# Fitting a minibinder to the surface of TusB

The site on TusB, a sulfurtransferase complex subunit from Oceanospirillales, posed a mixed chemical problem. Aromatic and aliphatic side chains lay beside acidic residues and exposed backbone groups, so a binder had to cover a greasy surface while accommodating its polar neighbors.

Target sequence: MTTLHLINKTPSESTALGDSLATLSEGDALLLIENGVYAAMPAYAEHFTRLPRTIQCYLLNNDALARGLNDLNPDFAAIDYDGFVELSCRYSKVVSWF

Starting minibinder, 93 residues: GAEELARRMIELARRGGLKPEDLRPEDVPDRPASEEERRRILRQAAALYLRFREKHGKEKAARALEVLLSAERPALGLSQEQIRALVEMVRAN

A model of the two together, with the target as the first chain:
Amino acid sequence: MTTLHLINKTPSESTALGDSLATLSEGDALLLIENGVYAAMPAYAEHFTRLPRTIQCYLLNNDALARGLNDLNPDFAAIDYDGFVELSCRYSKVVSWF
Amino acid sequence: GAEELARRMIELARRGGLKPEDLRPEDVPDRPASEEERRRILRQAAALYLRFREKHGKEKAARALEVLLSAERPALGLSQEQIRALVEMVRAN
């Protein structure tokens, strides 16, 4: 069973990112939304260097654009709302970290 | 439309057993968002649900709505069980 992990807080405003990374299992996905998209900034790239290659990382591009973010960590696939709906349906279990 | 759906979601979140005293302690965040911010979140979610429903169908839209609201759970002051109940009400209409 694979899990979609949602992060909607900046790394500086909660322990959500660290907590989620500590619980990832093979085949899980990480999705950054809202203020969580800040975790894809280069300043936070070190948090993701040890992730297994089976972990898929996504960010909602709408939220990044709304925050004026560019040049984000290329390991995160930027998705739109159509991708968000598909991703939501792909995982039977969803865990939100805050 | 989206405005009417949002109004119903807001009312259910306030009336139908979705009050703070109905939540288990482990489900309630330290400080939920203001009423105005909670209303904004629900209005946006309602609008997105209708767009998702139009393009992807009711079942996929309901799943996506659940995911959206789960991410906003601390701000909304709702348990995951309350989120699921709200989504089911939306799906049934």

All complexes here were modelled, and all binding outcomes were predicted from them rather than measured.

At the start, the binder's second helix lay against target Tyr81, Asp82, Phe84 and Val85, while its third ran from that same target helix toward Ser96 and Phe98. Each candidate was made from the best design so far, called the template, and compared with it. Mutated positions always belong to the binder.

## 1. Alanine 64 to isoleucine, leucine 68 to asparagine

Here is what these mutations did in the prediction: they lowered affinity sharply. Both original residues lay in the third helix and touched target Phe84, with Ala64 also meeting target Val85. The candidate could not be placed reliably. Isoleucine may have crowded the patch, or asparagine may have been too polar for it.

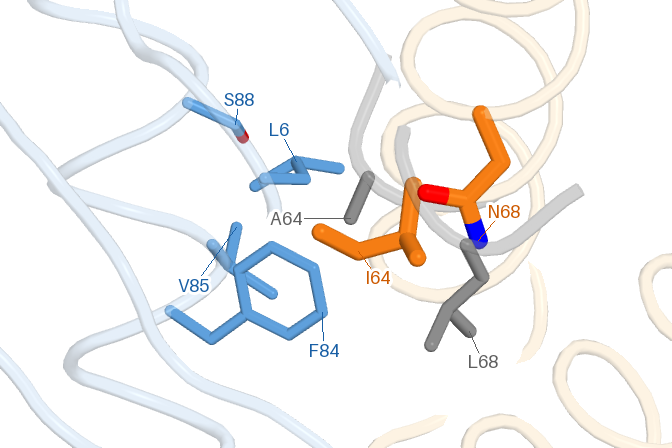
Alanine 64 to isoleucine and leucine 68 to asparagine, with old side chains gray, new ones orange, and target residues including Phe84 and Val85 blue. These views use one predicted model apiece and draw its polar contacts as dashes; the text goes by what most predictions agree on, which may be fewer bonds.

## 2. Arginine 63 to glutamate, glutamate 72 to aspartate

These mutations, applied to the template, yielded a much looser predicted binder, with no dependable pose. Binder Arg63 had hydrogen-bonded to the backbone of target Ser88, Tyr91 and Ser92, a donor role that glutamate cannot fill. Aspartate, meanwhile, retained the negative charge that had sat near target Glu34.

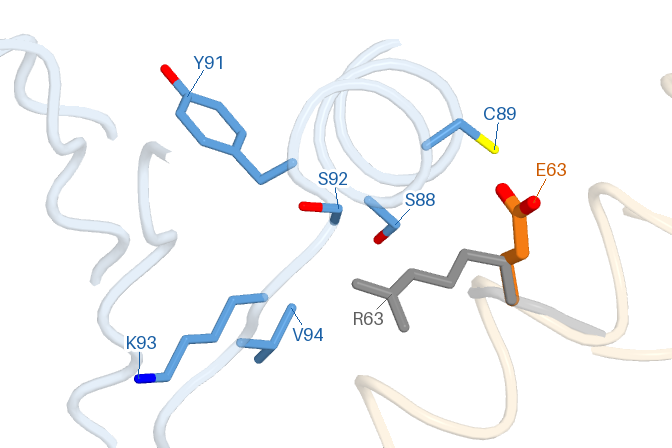
Arginine 63 to glutamate, overlaid on the earlier pose beside target Ser88, Tyr91 and Ser92.

## 3. Lysine 55 to glutamate, arginine 63 to leucine

This variant's affinity was estimated to be far below the template's, and its placement was uncertain. Binder Lys55 had formed a salt bridge with target Asp82, which glutamate would tend to repel. Leucine's side chain could make none of the arginine's hydrogen bonds, so either mutation might have been responsible.

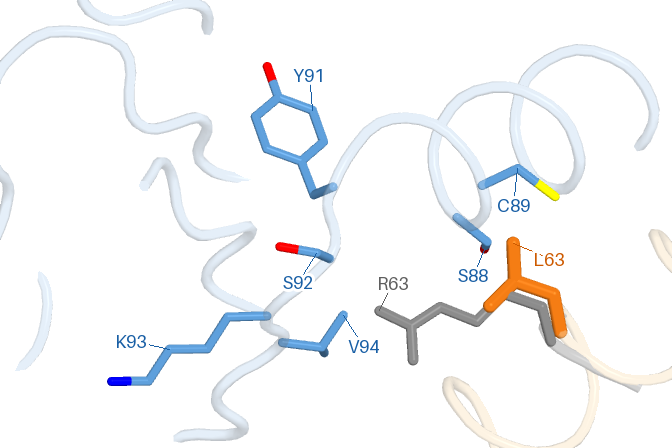
Arginine 63 to leucine, overlaid on the earlier pose near target Ser88, Cys89 and Tyr91.

## 4. Histidine 56 to valine

This mutation was expected to weaken binding greatly. From the second helix, binder His56 had hydrogen-bonded to target Asp82 and rested against both it and Val85. No trustworthy complex emerged, but valine, short and nonpolar, probably lacked both the reach and the bonding group.

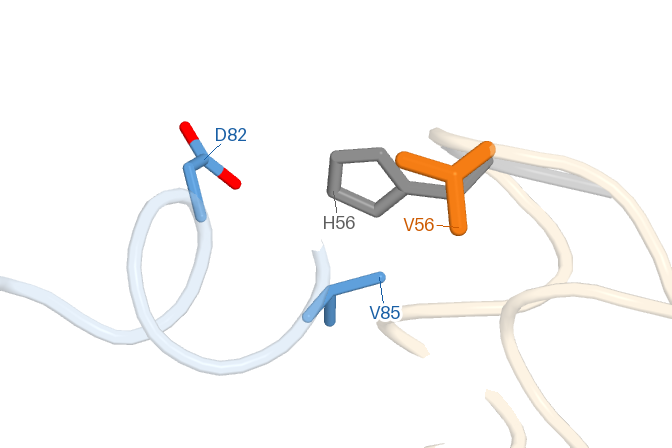
Histidine 56 to valine, superposed on the earlier pose with target Asp82 and Val85.

## 5. Lysine 55 to tyrosine

As for tyrosine at 55, the binder was predicted to hold the target far more loosely, and its position was unresolved. The mutation removed the positive charge that had paired with target Asp82. That loss, or the bulk of the ring, could account for the result.

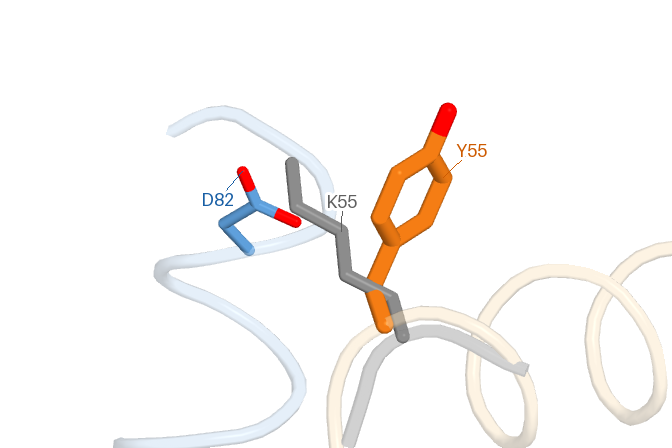
Lysine 55 to tyrosine, overlaid on the earlier pose beside target Asp82.

## 6. Alanine 64 to aspartate, proline 74 to leucine

Together, these mutations cut predicted affinity steeply and left no credible pose. Aspartate brought a charge to a position that had faced target Phe84 and Val85, where shedding water would be costly. Replacing proline may also have disturbed its contact with target Phe98.

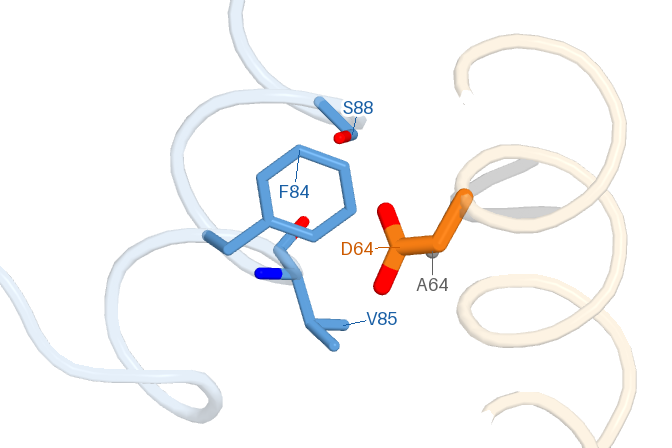
Alanine 64 to aspartate, overlaid on the earlier pose against target Phe84, Val85 and Ser88.

## 7. Alanine 71 to valine, arginine 73 to phenylalanine

This pair yielded a far looser binder in the prediction, without a settled orientation. Binder Ala71 had touched target Ile33 and made backbone hydrogen bonds to target Asn8 and Ser96, while binder Arg73 lay against target Phe98. A branched valine might have obstructed that close backbone approach, although the phenylalanine could also have contributed.

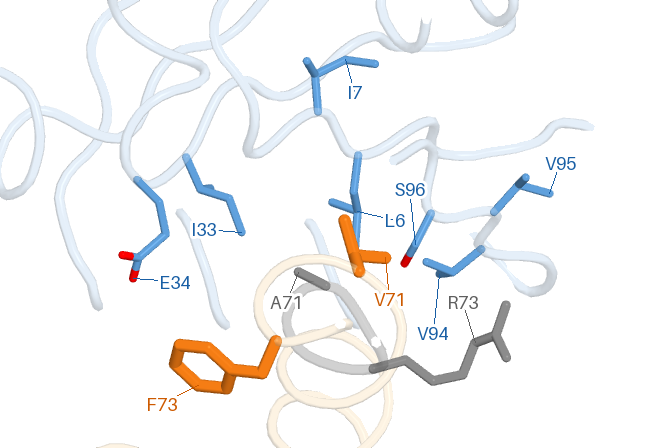
Alanine 71 to valine and arginine 73 to phenylalanine, superposed on the earlier pose near target Ile33, Glu34 and Ser96.

## 8. Arginine 63 to glutamine, alanine 64 to valine

The variant's affinity was estimated to be much lower than the template's. Glutamine offered less reach and no charge toward the target backbone around Ser88, and valine added bulk facing target Phe84 and Val85. Without a reliable complex, both explanations remained tentative.

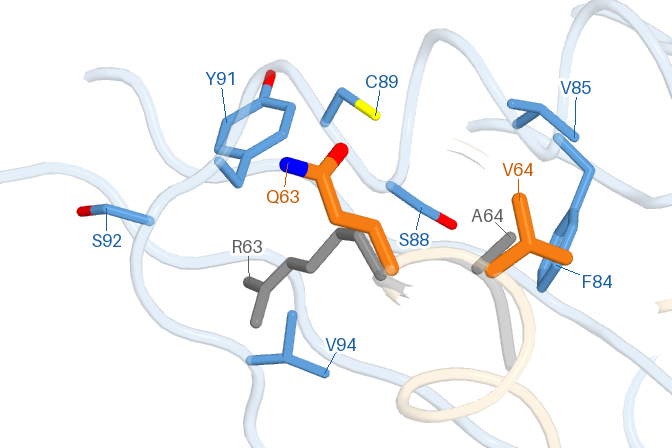
Arginine 63 to glutamine and alanine 64 to valine, overlaid on the earlier pose with target Phe84, Val85 and Ser88.

## 9. Histidine 56 to tyrosine, serine 70 to alanine

These mutations were expected to improve binding, and the candidate became the template. Binder Tyr56 kept the hydrogen bond to target Asp82 and the packing against Asp82 and Val85. Binder Ala70 still bonded to target Ser96, since that bond used the binder's backbone. Binder Lys55 lost its packing against target Asp82 but kept the salt bridge. The contacts alone did not explain the gain.

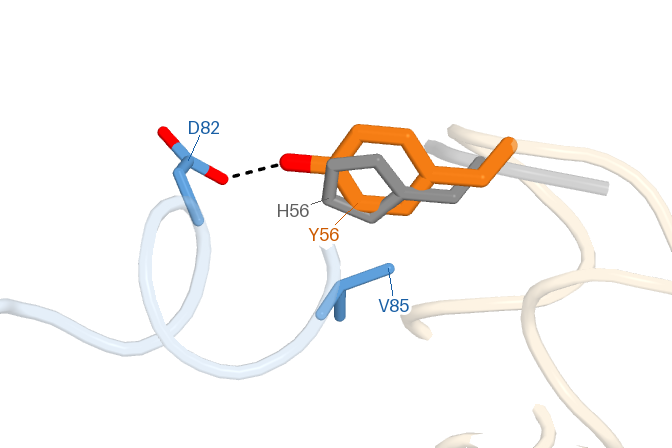
Histidine 56 to tyrosine beside target Asp82 and Val85.

## 10. Phenylalanine 52 to leucine, valine 67 to phenylalanine

With this pair, modelled binding was far looser and the pose doubtful. Binder Phe52 had spanned target Tyr81, Phe84 and Val85, and binder Val67 had nestled among target Leu6, Phe84, Ser88 and Val94. Both replacements were hydrophobic, which suggested a problem of shape: too little side chain at 52, too much at 67, or both.

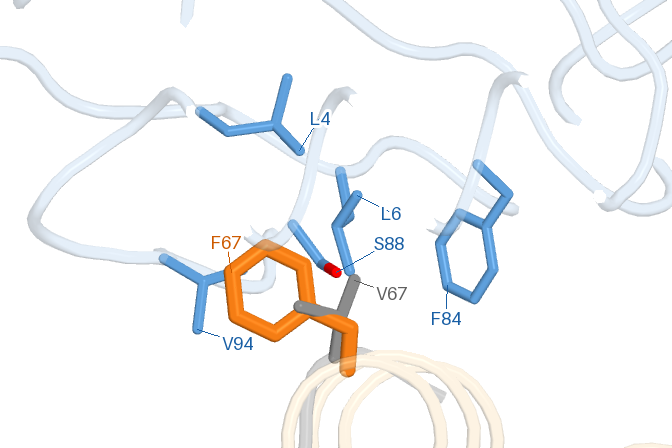
Valine 67 to phenylalanine among target Leu6, Phe84, Ser88 and Val94.

## 11. Tyrosine 56 to histidine

Here is what restoring histidine did: it lowered predicted affinity greatly and left the placement uncertain. Because binder Ala70 stayed, this candidate isolated the value of tyrosine in the template. Both rings could hydrogen-bond to target Asp82, so the larger one perhaps covered Asp82 and Val85 more fully.

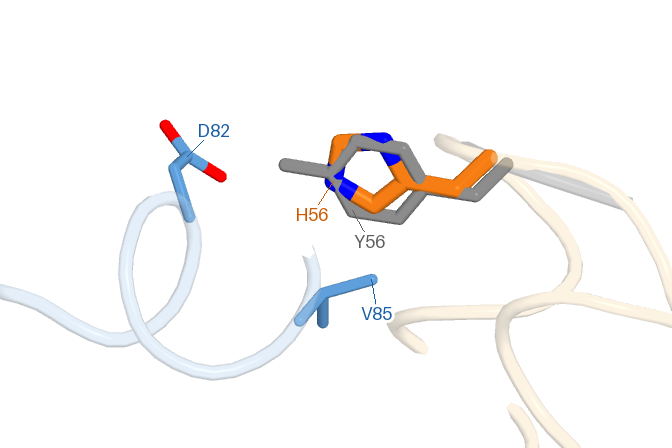
Tyrosine 56 to histidine, overlaid on the earlier pose with target Asp82 and Val85.

## 12. Glutamate 26 to leucine

Applied to the template, this loop mutation yielded a tighter predicted binder and was carried forward. Glu26 had made no consistent contact, whereas Leu26 formed a backbone hydrogen bond to target Arg67. Nearby, binder Pro25 gained contact with target Asn62 and Ala66, and binder Asp30 with target Lys9. Since the gains involved backbone and neighbors, leucine probably helped by changing how the loop settled.

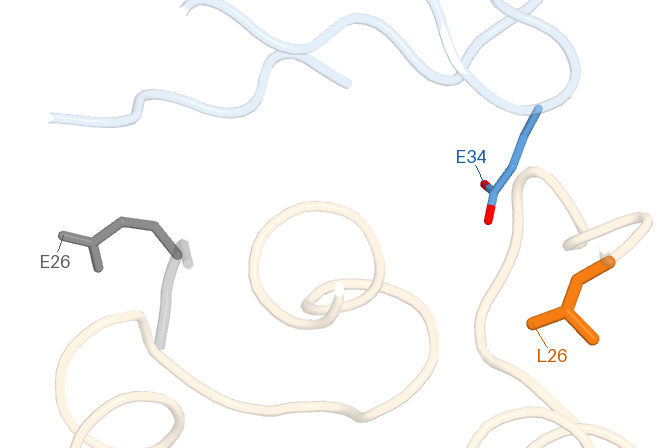
Glutamate 26 to leucine near target Glu34, with the old binder laid onto the new pose.

## 13. Glutamine 44 to asparagine, valine 67 to asparagine

This variant's affinity was estimated to be far below the template's. Binder position 44 lost a glancing contact with target Tyr81, and position 67 exchanged its hydrophobic packing for a hydrogen bond to target Ser88. The binder shifted, breaking the bonds from its Arg63 to target Ser92 and from its Ala70 to target Ser96. The new bond apparently could not repay those losses.

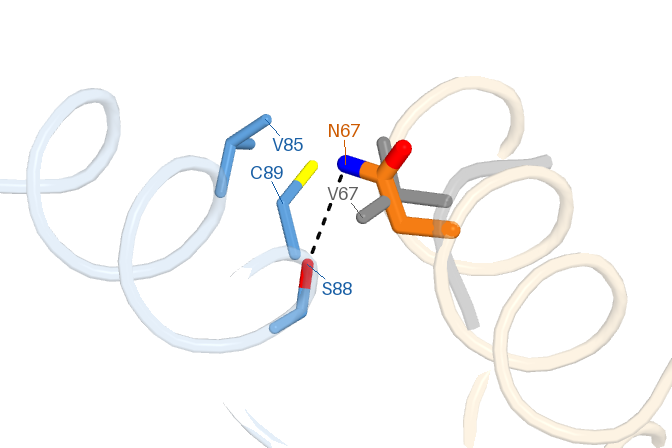
Valine 67 to asparagine near target Val85, Ser88 and Cys89, with the old binder laid onto the new pose.

## 14. Arginine 63 to isoleucine, valine 67 to tryptophan

These mutations were expected to weaken binding severely, and no convincing complex formed. Isoleucine could not replace arginine's hydrogen bonds, and tryptophan was probably too large for the space among target Leu6, Phe84 and Val94.

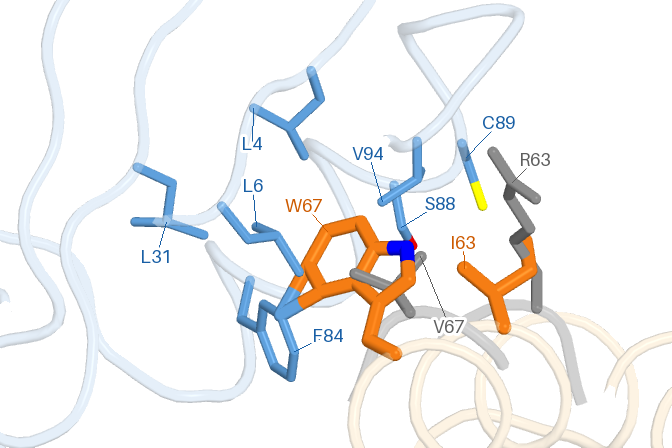
Valine 67 to tryptophan and arginine 63 to isoleucine near target Leu6, Phe84, Ser88 and Val94.

## 15. Arginine 63 to phenylalanine, leucine 68 to tyrosine

As for these aromatic replacements, predicted binding was much looser, with no secure placement. Phenylalanine removed the donors that had reached the target backbone, while tyrosine may have fitted poorly where leucine had met target Phe84.

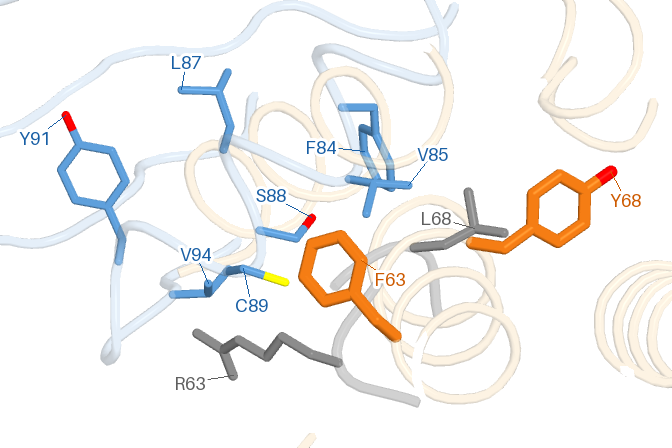
Arginine 63 to phenylalanine and leucine 68 to tyrosine, overlaid on the earlier pose by target Phe84, Ser88 and Tyr91.

## 16. Alanine 70 to serine, glutamate 72 to arginine

Here is what this pair did: it raised predicted affinity, giving a new template. Binder Glu72 had held a like charge near target Glu34, whereas Arg72 lay against that residue and formed a salt bridge. Binder Ser70 kept the backbone bond to target Ser96. Turning repulsion into attraction was the likelier cause, though arginine was not tested alone.

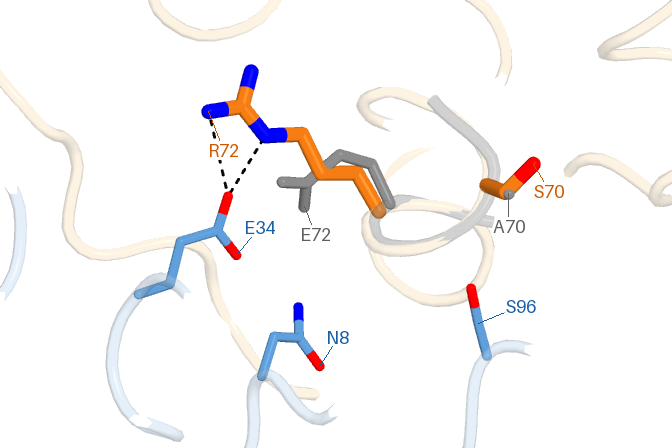
Alanine 70 to serine and glutamate 72 to arginine with target Asn8, Glu34 and Ser96.

## 17. Arginine 63 to glutamine

This mutation yielded a looser predicted binder and was not kept. Binder Gln63 still bonded to the backbone of target Ser88 and Tyr91, but lost the bond to Ser92 and the packing against Ser88 and Cys89. The pose shifted, and binder Pro25 and Leu26 gave up contacts with target Asn62, Ala66 and Arg67. Instead, binder Leu26 and Val28 met target Tyr81, and binder Asp27 bonded to target Asn62. Glutamine seemed only a partial substitute for the longer, charged arginine.

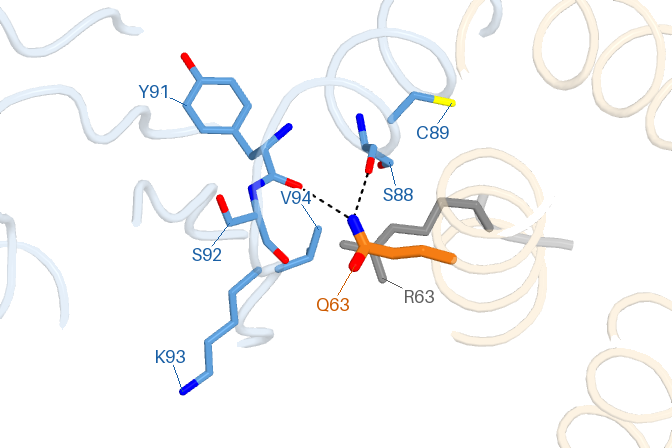
Arginine 63 to glutamine beside target Ser88, Cys89, Tyr91 and Ser92.

## What the target wanted from a binder

The best design was candidate 16, predicted to bind far better than the start and modelled with a confident interface. It carried glutamate 26 to leucine, histidine 56 to tyrosine and glutamate 72 to arginine, with position 70 back at serine.

Final sequence: GAEELARRMIELARRGGLKPEDLRPLDVPDRPASEEERRRILRQAAALYLRFREKYGKEKAARALEVLLSARRPALGLSQEQIRALVEMVRAN

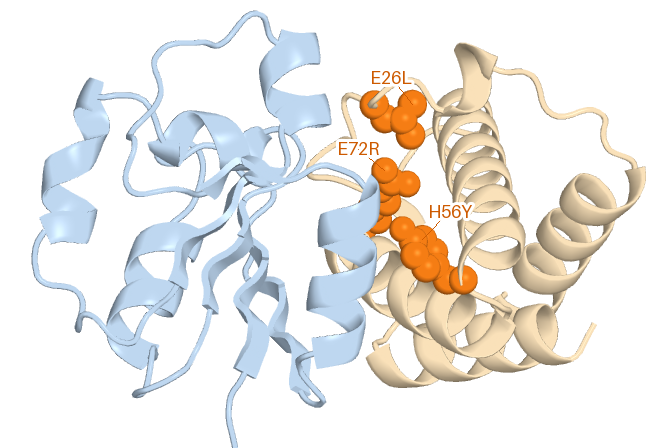
The final complex, with the target pale blue, the binder pale orange and the side chains that differ from the start as orange spheres.

The predictions favored a closely fitted hydrophobic center, with binder Phe52, Ala64, Val67 and Leu68 gathered around target Phe84. At its edges, they favored binder Lys55 and Tyr56 facing target Asp82, binder Arg63 reaching the target backbone, and binder Arg72 opposite target Glu34. Backbone bonds from binder positions 70 and 71, together with the loop bearing Leu26, extended the interface.

They disfavored replacing Arg63, losing the positive charge at 55, and shrinking the side chain at 56. Candidates with bulkier or more polar residues at binder positions 64, 67 and 68 also fared badly, although those mutations always came in pairs, so their individual costs remained inferences.